Q: Which surface of the pyrophosphatase PpaX does this 73-residue minibinder cover?

Target sequence: MIKWIVFDVDGTLIETALSNILGLQETMMDLYGQKYSKEELRRLMGIPGDEALRKIGVKDDKIISTWRQWSDNVKKYSNYNYFFDGIKEMLLELEKNYCLGIVTSKTYSQLKEDLQESSLLESFKSFICKEDTEKHKPNPEPLIKFMNNNGINREEIIYIGDALVDYEAACAAGIKFAHCRYSEKTDNINCEIIFSKPIEIVKYFT

Starting binder: MDPELAKFLSQLRQFIQAVKKGGLEGIDPEEFTDLRYEVYFLASIASISKNKEFKKLRDEFEKIAEEYLKKQQ

Predicted starting complex, target first:
Amino acid sequence: MIKWIVFDVDGTLIETALSNILGLQETMMDLYGQKYSKEELRRLMGIPGDEALRKIGVKDDKIISTWRQWSDNVKKYSNYNYFFDGIKEMLLELEKNYCLGIVTSKTYSQLKEDLQESSLLESFKSFICKEDTEKHKPNPEPLIKFMNNNGINREEIIYIGDALVDYEAACAAGIKFAHCRYSEKTDNINCEIIFSKPIEIVKYFT
Amino acid sequence: MDPELAKFLSQLRQFIQAVKKGGLEGIDPEEFTDLRYEVYFLASIASISKNKEFKKLRDEFEKIAEEYLKKQQ
């Protein structure tokens, strides 16, 4: 019996991909004179930011300065961030009968910044952010740590995400996964539970 | 080591030592706020969050921060 519904953030609760892509695009041009398309950068949005920077050639001694510029530039595009329609209502309905949690590749600081409405944070009972683990999605460590911190058995939890790394982490942790397909980016994931809109999540669990 | 990290760790170490020597009353609120922001920012970078000296100093800083913020209530 599911008791815990645990969410990723990017592409699941909030569309933040465009602001991050535009911020990174601007950063690479400003610092290095390197032009990247939105498509090239979109492939990087499901992994930790320092790993993403290394994949596009940023040297180790430039990671902090590049990431700082990236974070600053993303702020210019925060108006592109939005909760998907129905997310707020979904969370309020689900929390009546389920414990809600977050497991995300974002840092705690990024999570607070993206969830500008503090009342939504109150809906969640537990969090795992990037700094809470050594290994990150698609590695199962974040989900395993979430379960250990809250005394959760594998049968009692479902992870809801939009990206292949979310699916792979859930599979490796031996827990149920549901795929959200309502973001701008849609990974090809072959799983049993698919939601095209947040209201479908409410219907599934109520 | 990233030069920005080395510079920050030196700054954070000096702050912690000053607090150990002079207590919480000597804390400059602006310096505290700036350091707290930078600790959170650097903790957000996976390779930095795993650095042993950063972890140690972050943990010491967070203990100071907890006590300092209690006093501000």
């Amino acid at each position: 019996m599911i008791k815990w519904i645990v969410f990723d953030v990017d592409g699941t609760l909030i569309e933040t991909a465009l602001s991050n892509i535009l911020g990174l695009q601007e950063t690479m041009m400003d610092l290095y004179g390197q032009k990247y398309s939105k498509e090239e950068l979109r492939r990087l949005m499901g992994i930790p930011g320092d790993e993403a920077l290394r994949k596009i050639g940023v040297k180790d001694d430039k990671i902090i300065s590049t990431w700082r510029q990236w974070s600053d530039n993303v702020k210019k595009y925060s108006n592109y961030n939005y909760f998907f329609d129905g997310i707020k209502e979904m969370l309020l309905e689900l929390e009546k009968n389920y414990c809600l949690g977050i497991v995300t590749s974002k840092t705690y600081s990024q999570l607070k910044e993206d969830l500008q409405e503090s009342s939504l944070l109150e809906s969640f009972k537990s969090f795992i952010c990037k700094e809470d683990t050594e290994k990150h999605k698609p590695n199962p460590e974040p989900l395993i740590k979430f379960m250990n911190n809250n005394g959760i058995n594998r049968e009692e939890i479902i992870y809801i995400g939009d990206a292949l790394v979310d699916y792979e982490a859930a599979c490796a942790a031996g827990i149920k996964f549901a795929h959200c397909r309502y973001s701008e980016k849609t990974d090809n994931i072959n799983c049993e539970i698919i939601f095209s809109k947040p209201i479908e999540i409410v219907k599934y669990f109520t | 080591m990233d030069p920005e990290l080395a510079k920050f760790l030196s700054q954070l170490r000096q702050f912690i030592q000053a607090v150990k020597k002079g207590g919480l009353e000597g804390i400059d609120p602006e310096e505290f706020t700036d350091l707290r922001y930078e600790v959170y920012f650097l903790a957000s970078i996976a390779s930095i969050s795993k650095n042993k000296e950063f972890k140690k100093l972050r943990d010491e800083f967070e203990k100071i921060a907890e006590e300092y913020l209690k006093k501000q209530q």

A: It covers a mostly helical patch where the target's hydrophobic I64 and W67 lie among charged D50, R54, D61 and R68. The binder sets F41, L42, I45 and I48 against the hydrophobic part, with polar contacts around them. All structures and binding effects here are computed from modelled interfaces, not measured. Each mutant is compared with the template, the best design so far.

Q: Does A46P strengthen the binder's hold on the target?

A: No, predicted binding stays roughly where it was. At the start of binder helix 3, alanine grazes target D50, while proline rests against D50 and W67. The added contact brings no clear gain, so the template stays.

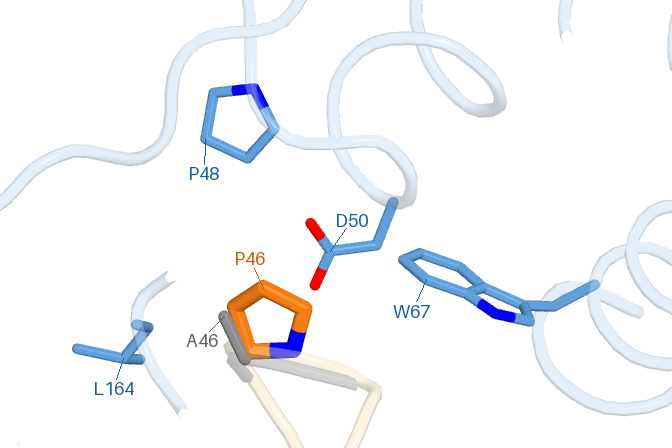
A46P is overlaid near target D50 and W67, with the old side chain gray, the new one orange and target residues blue. The close-ups each come from a single predicted structure, whose polar contacts are dashed; the discussion ignores those that don't recur across predictions.

Q: Is F41I a better binder, a worse one, or equivalent?

A: Worse, by prediction. In binder helix 2, F41 lies against target W67 and R68, and with isoleucine the binder cannot be placed reliably. A flat ring probably suits those neighbors better than a short, branched chain.

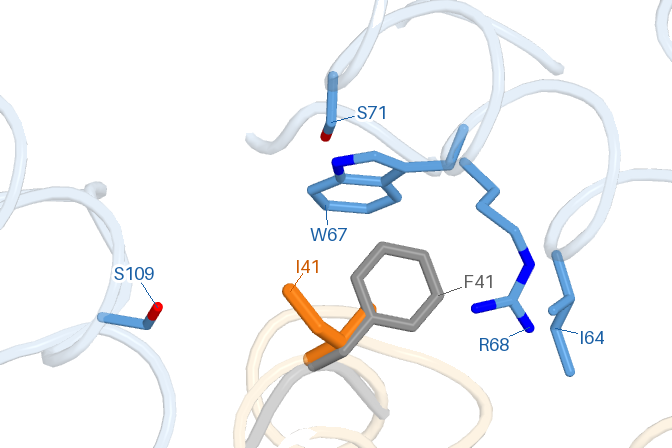
F41I is overlaid on the earlier pose near target W67 and R68.

Q: In what direction, if any, would E4S+F41Q move binding?

A: Downward, in the model, with no dependable pose. In the template, binder E4 in helix 1 touches target I64 and forms a salt bridge with R68. That charge and the F41 ring go together, so their costs cannot be separated.

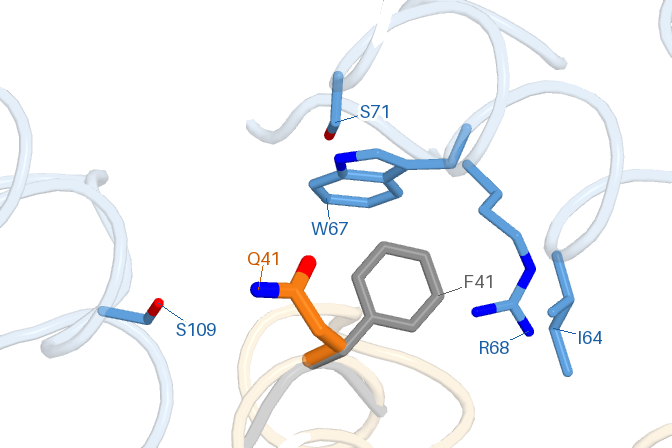
F41Q is overlaid on the earlier pose near target I64, W67 and R68.

Q: If F41N were made, would binding suffer?

A: Yes, predicted binding suffers, and the binder's placement becomes uncertain. Small, polar asparagine presumably cannot cover target W67 and R68 as phenylalanine does.

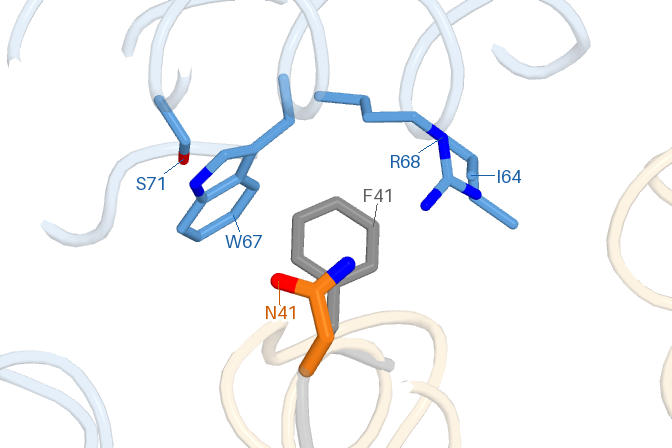
F41N is overlaid on the earlier pose near target W67 and R68.

Q: Does S44E+S49Y strengthen binding?

A: Yes, it is predicted to, and this mutant becomes the template. Binder S44 in helix 2 brushes target W67 and K130, whereas glutamate brushes only W67. Position 49 in helix 3 has no stable contact before or after. The contacts leave this gain unexplained.

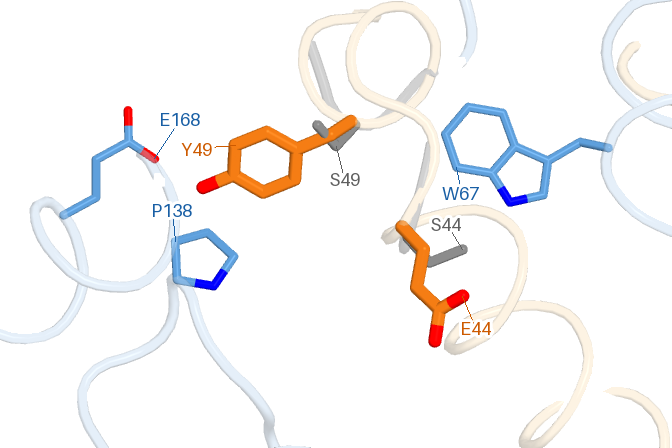
S44E+S49Y is overlaid near target W67, P138 and E168.

Q: How does Y40W+A46P compare: better, worse or equivalent?

A: Better, by prediction, and both mutations join the template. Binder Y40 in helix 2 has no lasting contact, but tryptophan reaches a second target patch at K130, E131 and H136. Proline again settles against target D50 and W67. Binder E44 also gains a salt bridge to target K130, and binder E62 and A65 meet target E134. Since A46P alone is neutral in the starting design, the larger ring is the likelier cause, though the background differs.

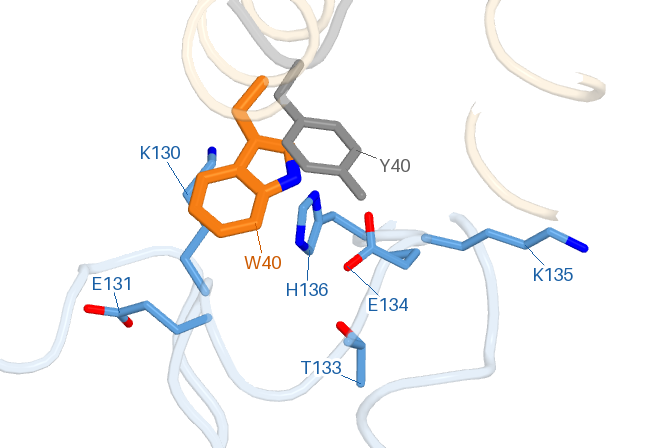
Y40W is shown with target K130, E131, E134 and H136.

Q: Which way, if any, would E66R move binding?

A: Downward, in the model. In binder helix 4, E66 sits near the similarly charged target E141. Arginine instead forms a salt bridge with target E134, while binder A65 loses its contact there. The new pair may not repay the packing it disturbs.

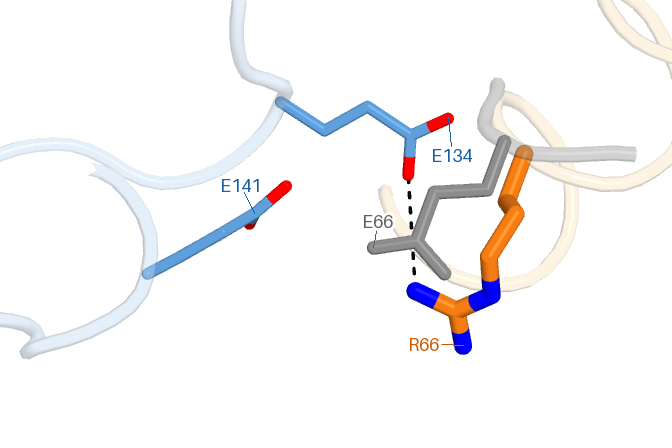
E66R is shown with target E134 and E141.

Q: Would binding suffer with E4Y+W40I?

A: Yes, it is expected to. Binder Y4 still touches target I64, but a hydrogen bond replaces the salt bridge to R68. Isoleucine only skims target K130, giving up tryptophan's broad contact. The binder shifts, and its A65 contact and R36 salt bridge with target E134 disappear. Either mutation could be responsible.

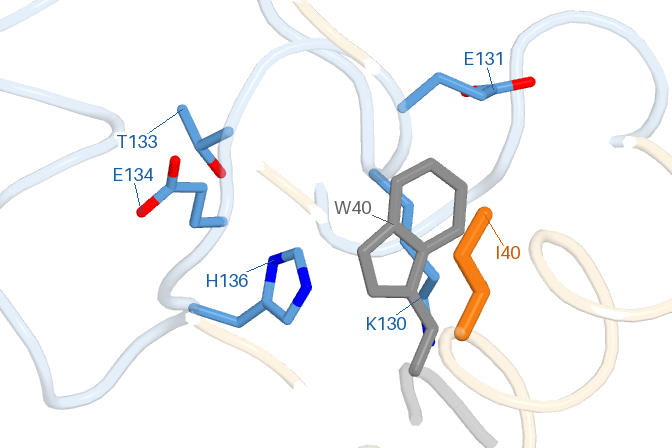
W40I is shown with target K130, E131 and H136.

Q: Does W40Y+E66K tighten the binder's hold?

A: No, predicted binding gets weaker. Tyrosine meets target K135 instead of K130, E131 and H136, and lysine removes the like-charge pairing with target E141 but finds no steady partner. Binder E44 loses its salt bridge, and binder E62 and A65 leave target E134, suggesting a looser second patch.

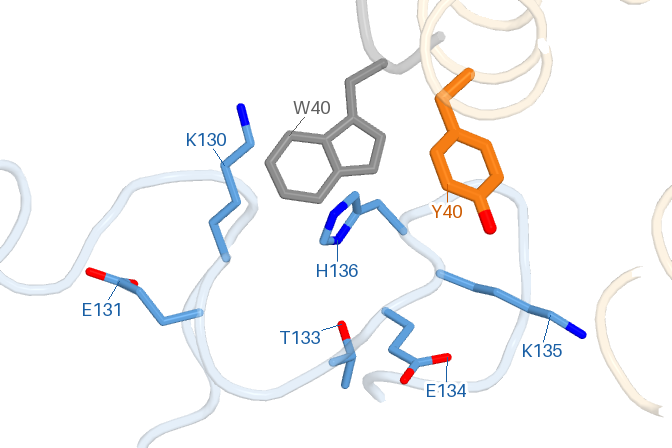
W40Y is shown with target K130, E131, K135 and H136.

Q: Is F41Y+L42M better, worse or equivalent?

A: Far worse, by prediction, with no trustworthy pose. Binder F41 covers target W67 and R68, and its helix 2 neighbor L42 covers target I64. Both mutations look mild, so the fit here may be tight, though neither is isolated.

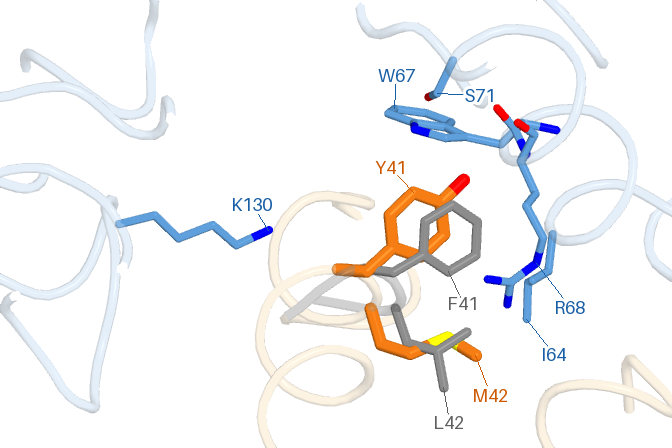
F41Y+L42M is shown with target I64, W67 and R68.

Q: In what direction would W40S move binding, if at all?

A: Downward, as computed. Serine keeps none of tryptophan's contacts with target K130, E131 and H136, and binder A65 leaves target E134. This single mutation supports the idea that the large ring anchors the second patch.

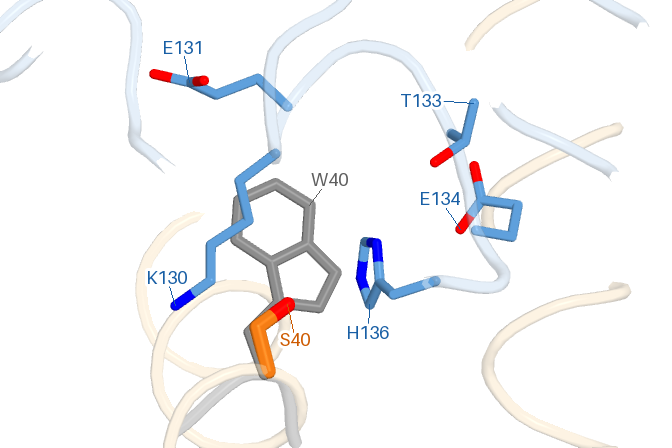
W40S is shown with target K130, E131 and H136.

Q: If A43Q were made, would binding suffer?

A: Yes, modelled binding suffers. Binder A43 in helix 2 has no regular target contact, and glutamine only grazes target H136. Crowding is possible, but the contacts give no clear reason.

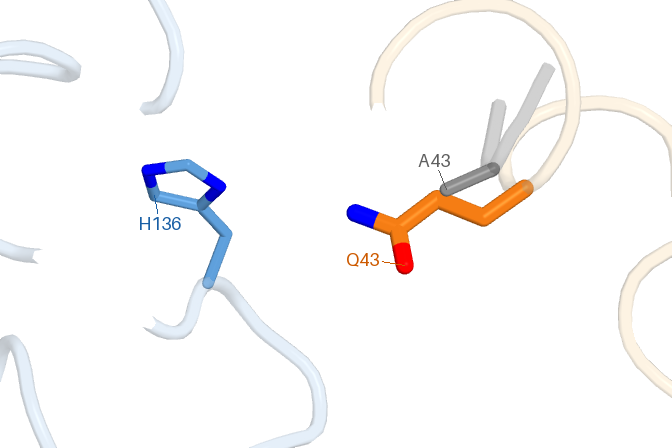
A43Q is shown with target H136.

Q: Does E38Y+E44W strengthen binding?

A: No, predicted binding gets far weaker, and no reliable pose emerges. In the template, these helix 2 glutamates pair with target R68 and K130 respectively. Aromatic replacements remove both salt bridges and add bulk, and either effect could matter.

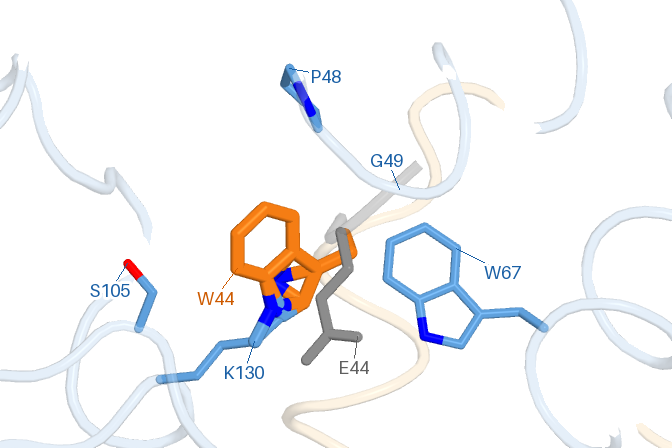
E44W is shown with target P48, W67 and K130.

Q: How does W40Q+I45V rate: better, worse or equivalent?

A: Far worse in the model, with the binder's position unresolved. Glutamine removes the ring lying on target K130, E131 and H136. Valine shortens binder I45, a loop residue touching target D50, I64 and W67. Both patches may weaken at once.

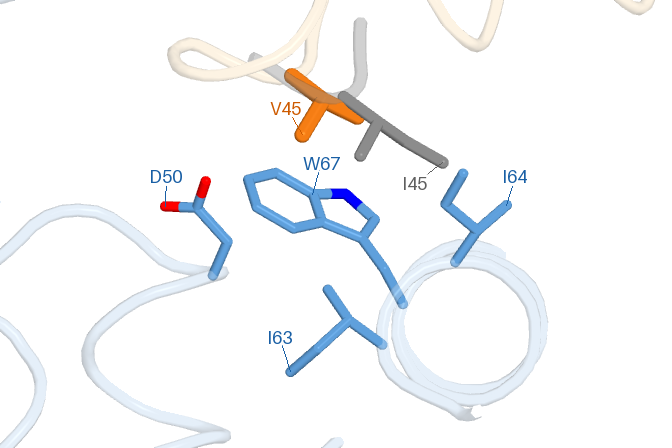
I45V is shown with target D50, I64 and W67.

Q: Which way, if any, would F41I move binding on the current template?

A: Sharply downward, by prediction, again without a dependable pose. The second patch apparently cannot make up for losing the binder's ring against target W67 and R68.

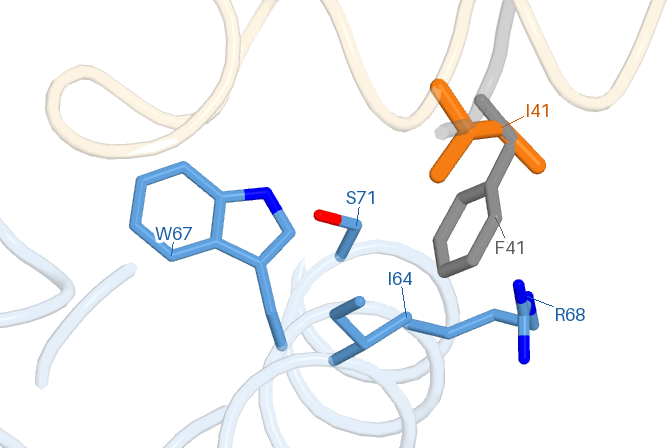
F41I is shown with target I64, W67 and R68.

Q: Would binding suffer with W40Y+Y49L?

A: No, it is predicted to hold steady, and the template stays. The binder shifts, and tyrosine keeps target H136 while trading K130 and E131 for K135. Binder E44 loses its salt bridge, and binder E62 and A65 leave target E134. However, where the template's Y49 now touches target P138, leucine also reaches L164, V165 and E168, which may offset those losses.

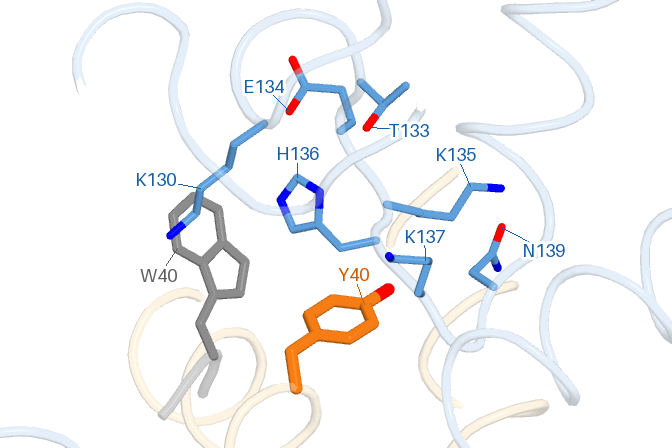
W40Y is shown with target K130, K135 and H136.

Q: Does L42H+E44I strengthen the binder's hold?

A: No, computed binding gets far weaker, with no convincing placement. Histidine brings polarity where binder L42 meets target I64, and isoleucine removes the charge that pairs with target K130. Either mismatch could explain the drop.

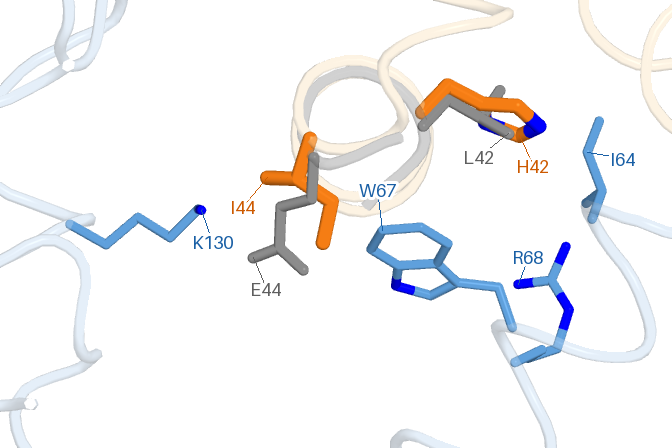
L42H+E44I is overlaid on the earlier pose near target I64, W67 and K130.

Q: Is E62A better, worse or equivalent?

A: Far better, by prediction, and it becomes the template. In binder helix 4, E62 presses against target E134, acid beside acid. Alanine contacts target K135 instead, binder R58 also reaches that lysine, and binder Y49 gains target V165. Removing charge and bulk plausibly lets the helix seat more comfortably.

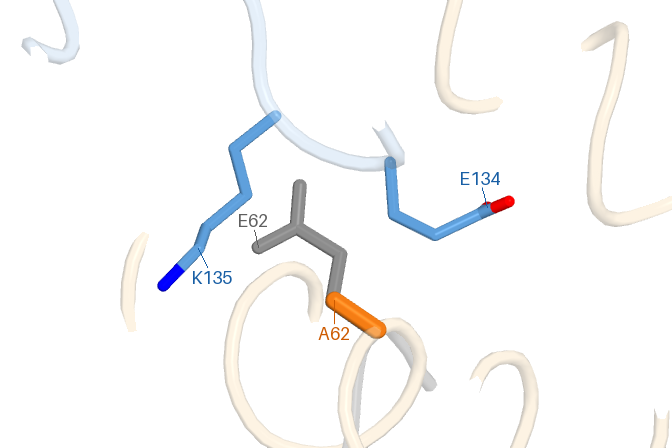
E62A is shown with target E134 and K135.

Q: Which design is best overall?

A: The one carrying Y40W+S44E+A46P+S49Y+E62A. It is predicted to bind far better than the start, and its interface is modelled with confidence.

Final sequence: MDPELAKFLSQLRQFIQAVKKGGLEGIDPEEFTDLRYEVWFLAEIPSIYKNKEFKKLRDEFAKIAEEYLKKQQ

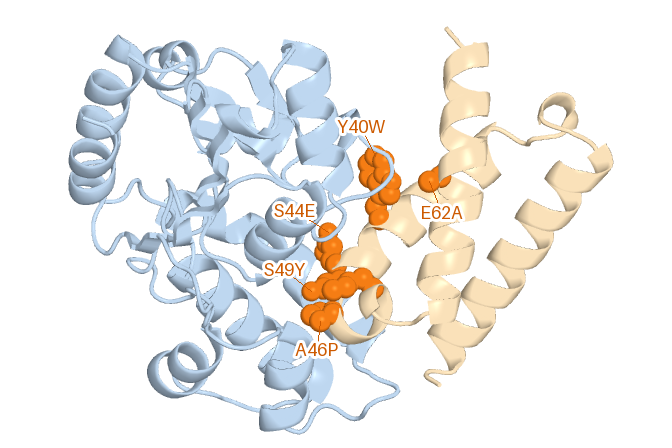
The whole final complex shows the target in pale blue, the binder in pale orange and the mutated side chains as orange spheres.

Q: What does this target want from a binder?

A: The predictions favor hydrophobic cover over target I64 and W67, supplied by binder F41, L42, I45 and I48, with the clearest evidence for phenylalanine at 41. Around that core, the best design keeps acidic E4 and E38 against target R68, and S47 hydrogen-bonded to target D50.

At the second patch, they favor tryptophan at binder position 40 and a small, neutral alanine at 62, alongside salt bridges from binder E44 to target K130 and from binder R36 to target E134. Binder P46 and Y49 add packing, though neither has a demonstrated benefit alone.

They disfavor replacing binder F41, shrinking W40 to a small side chain, putting glutamine at 43, and combinations that remove the salt-bridging glutamates. They also disfavor arginine at 66 despite its new salt bridge, so an added contact has to be weighed against those it displaces.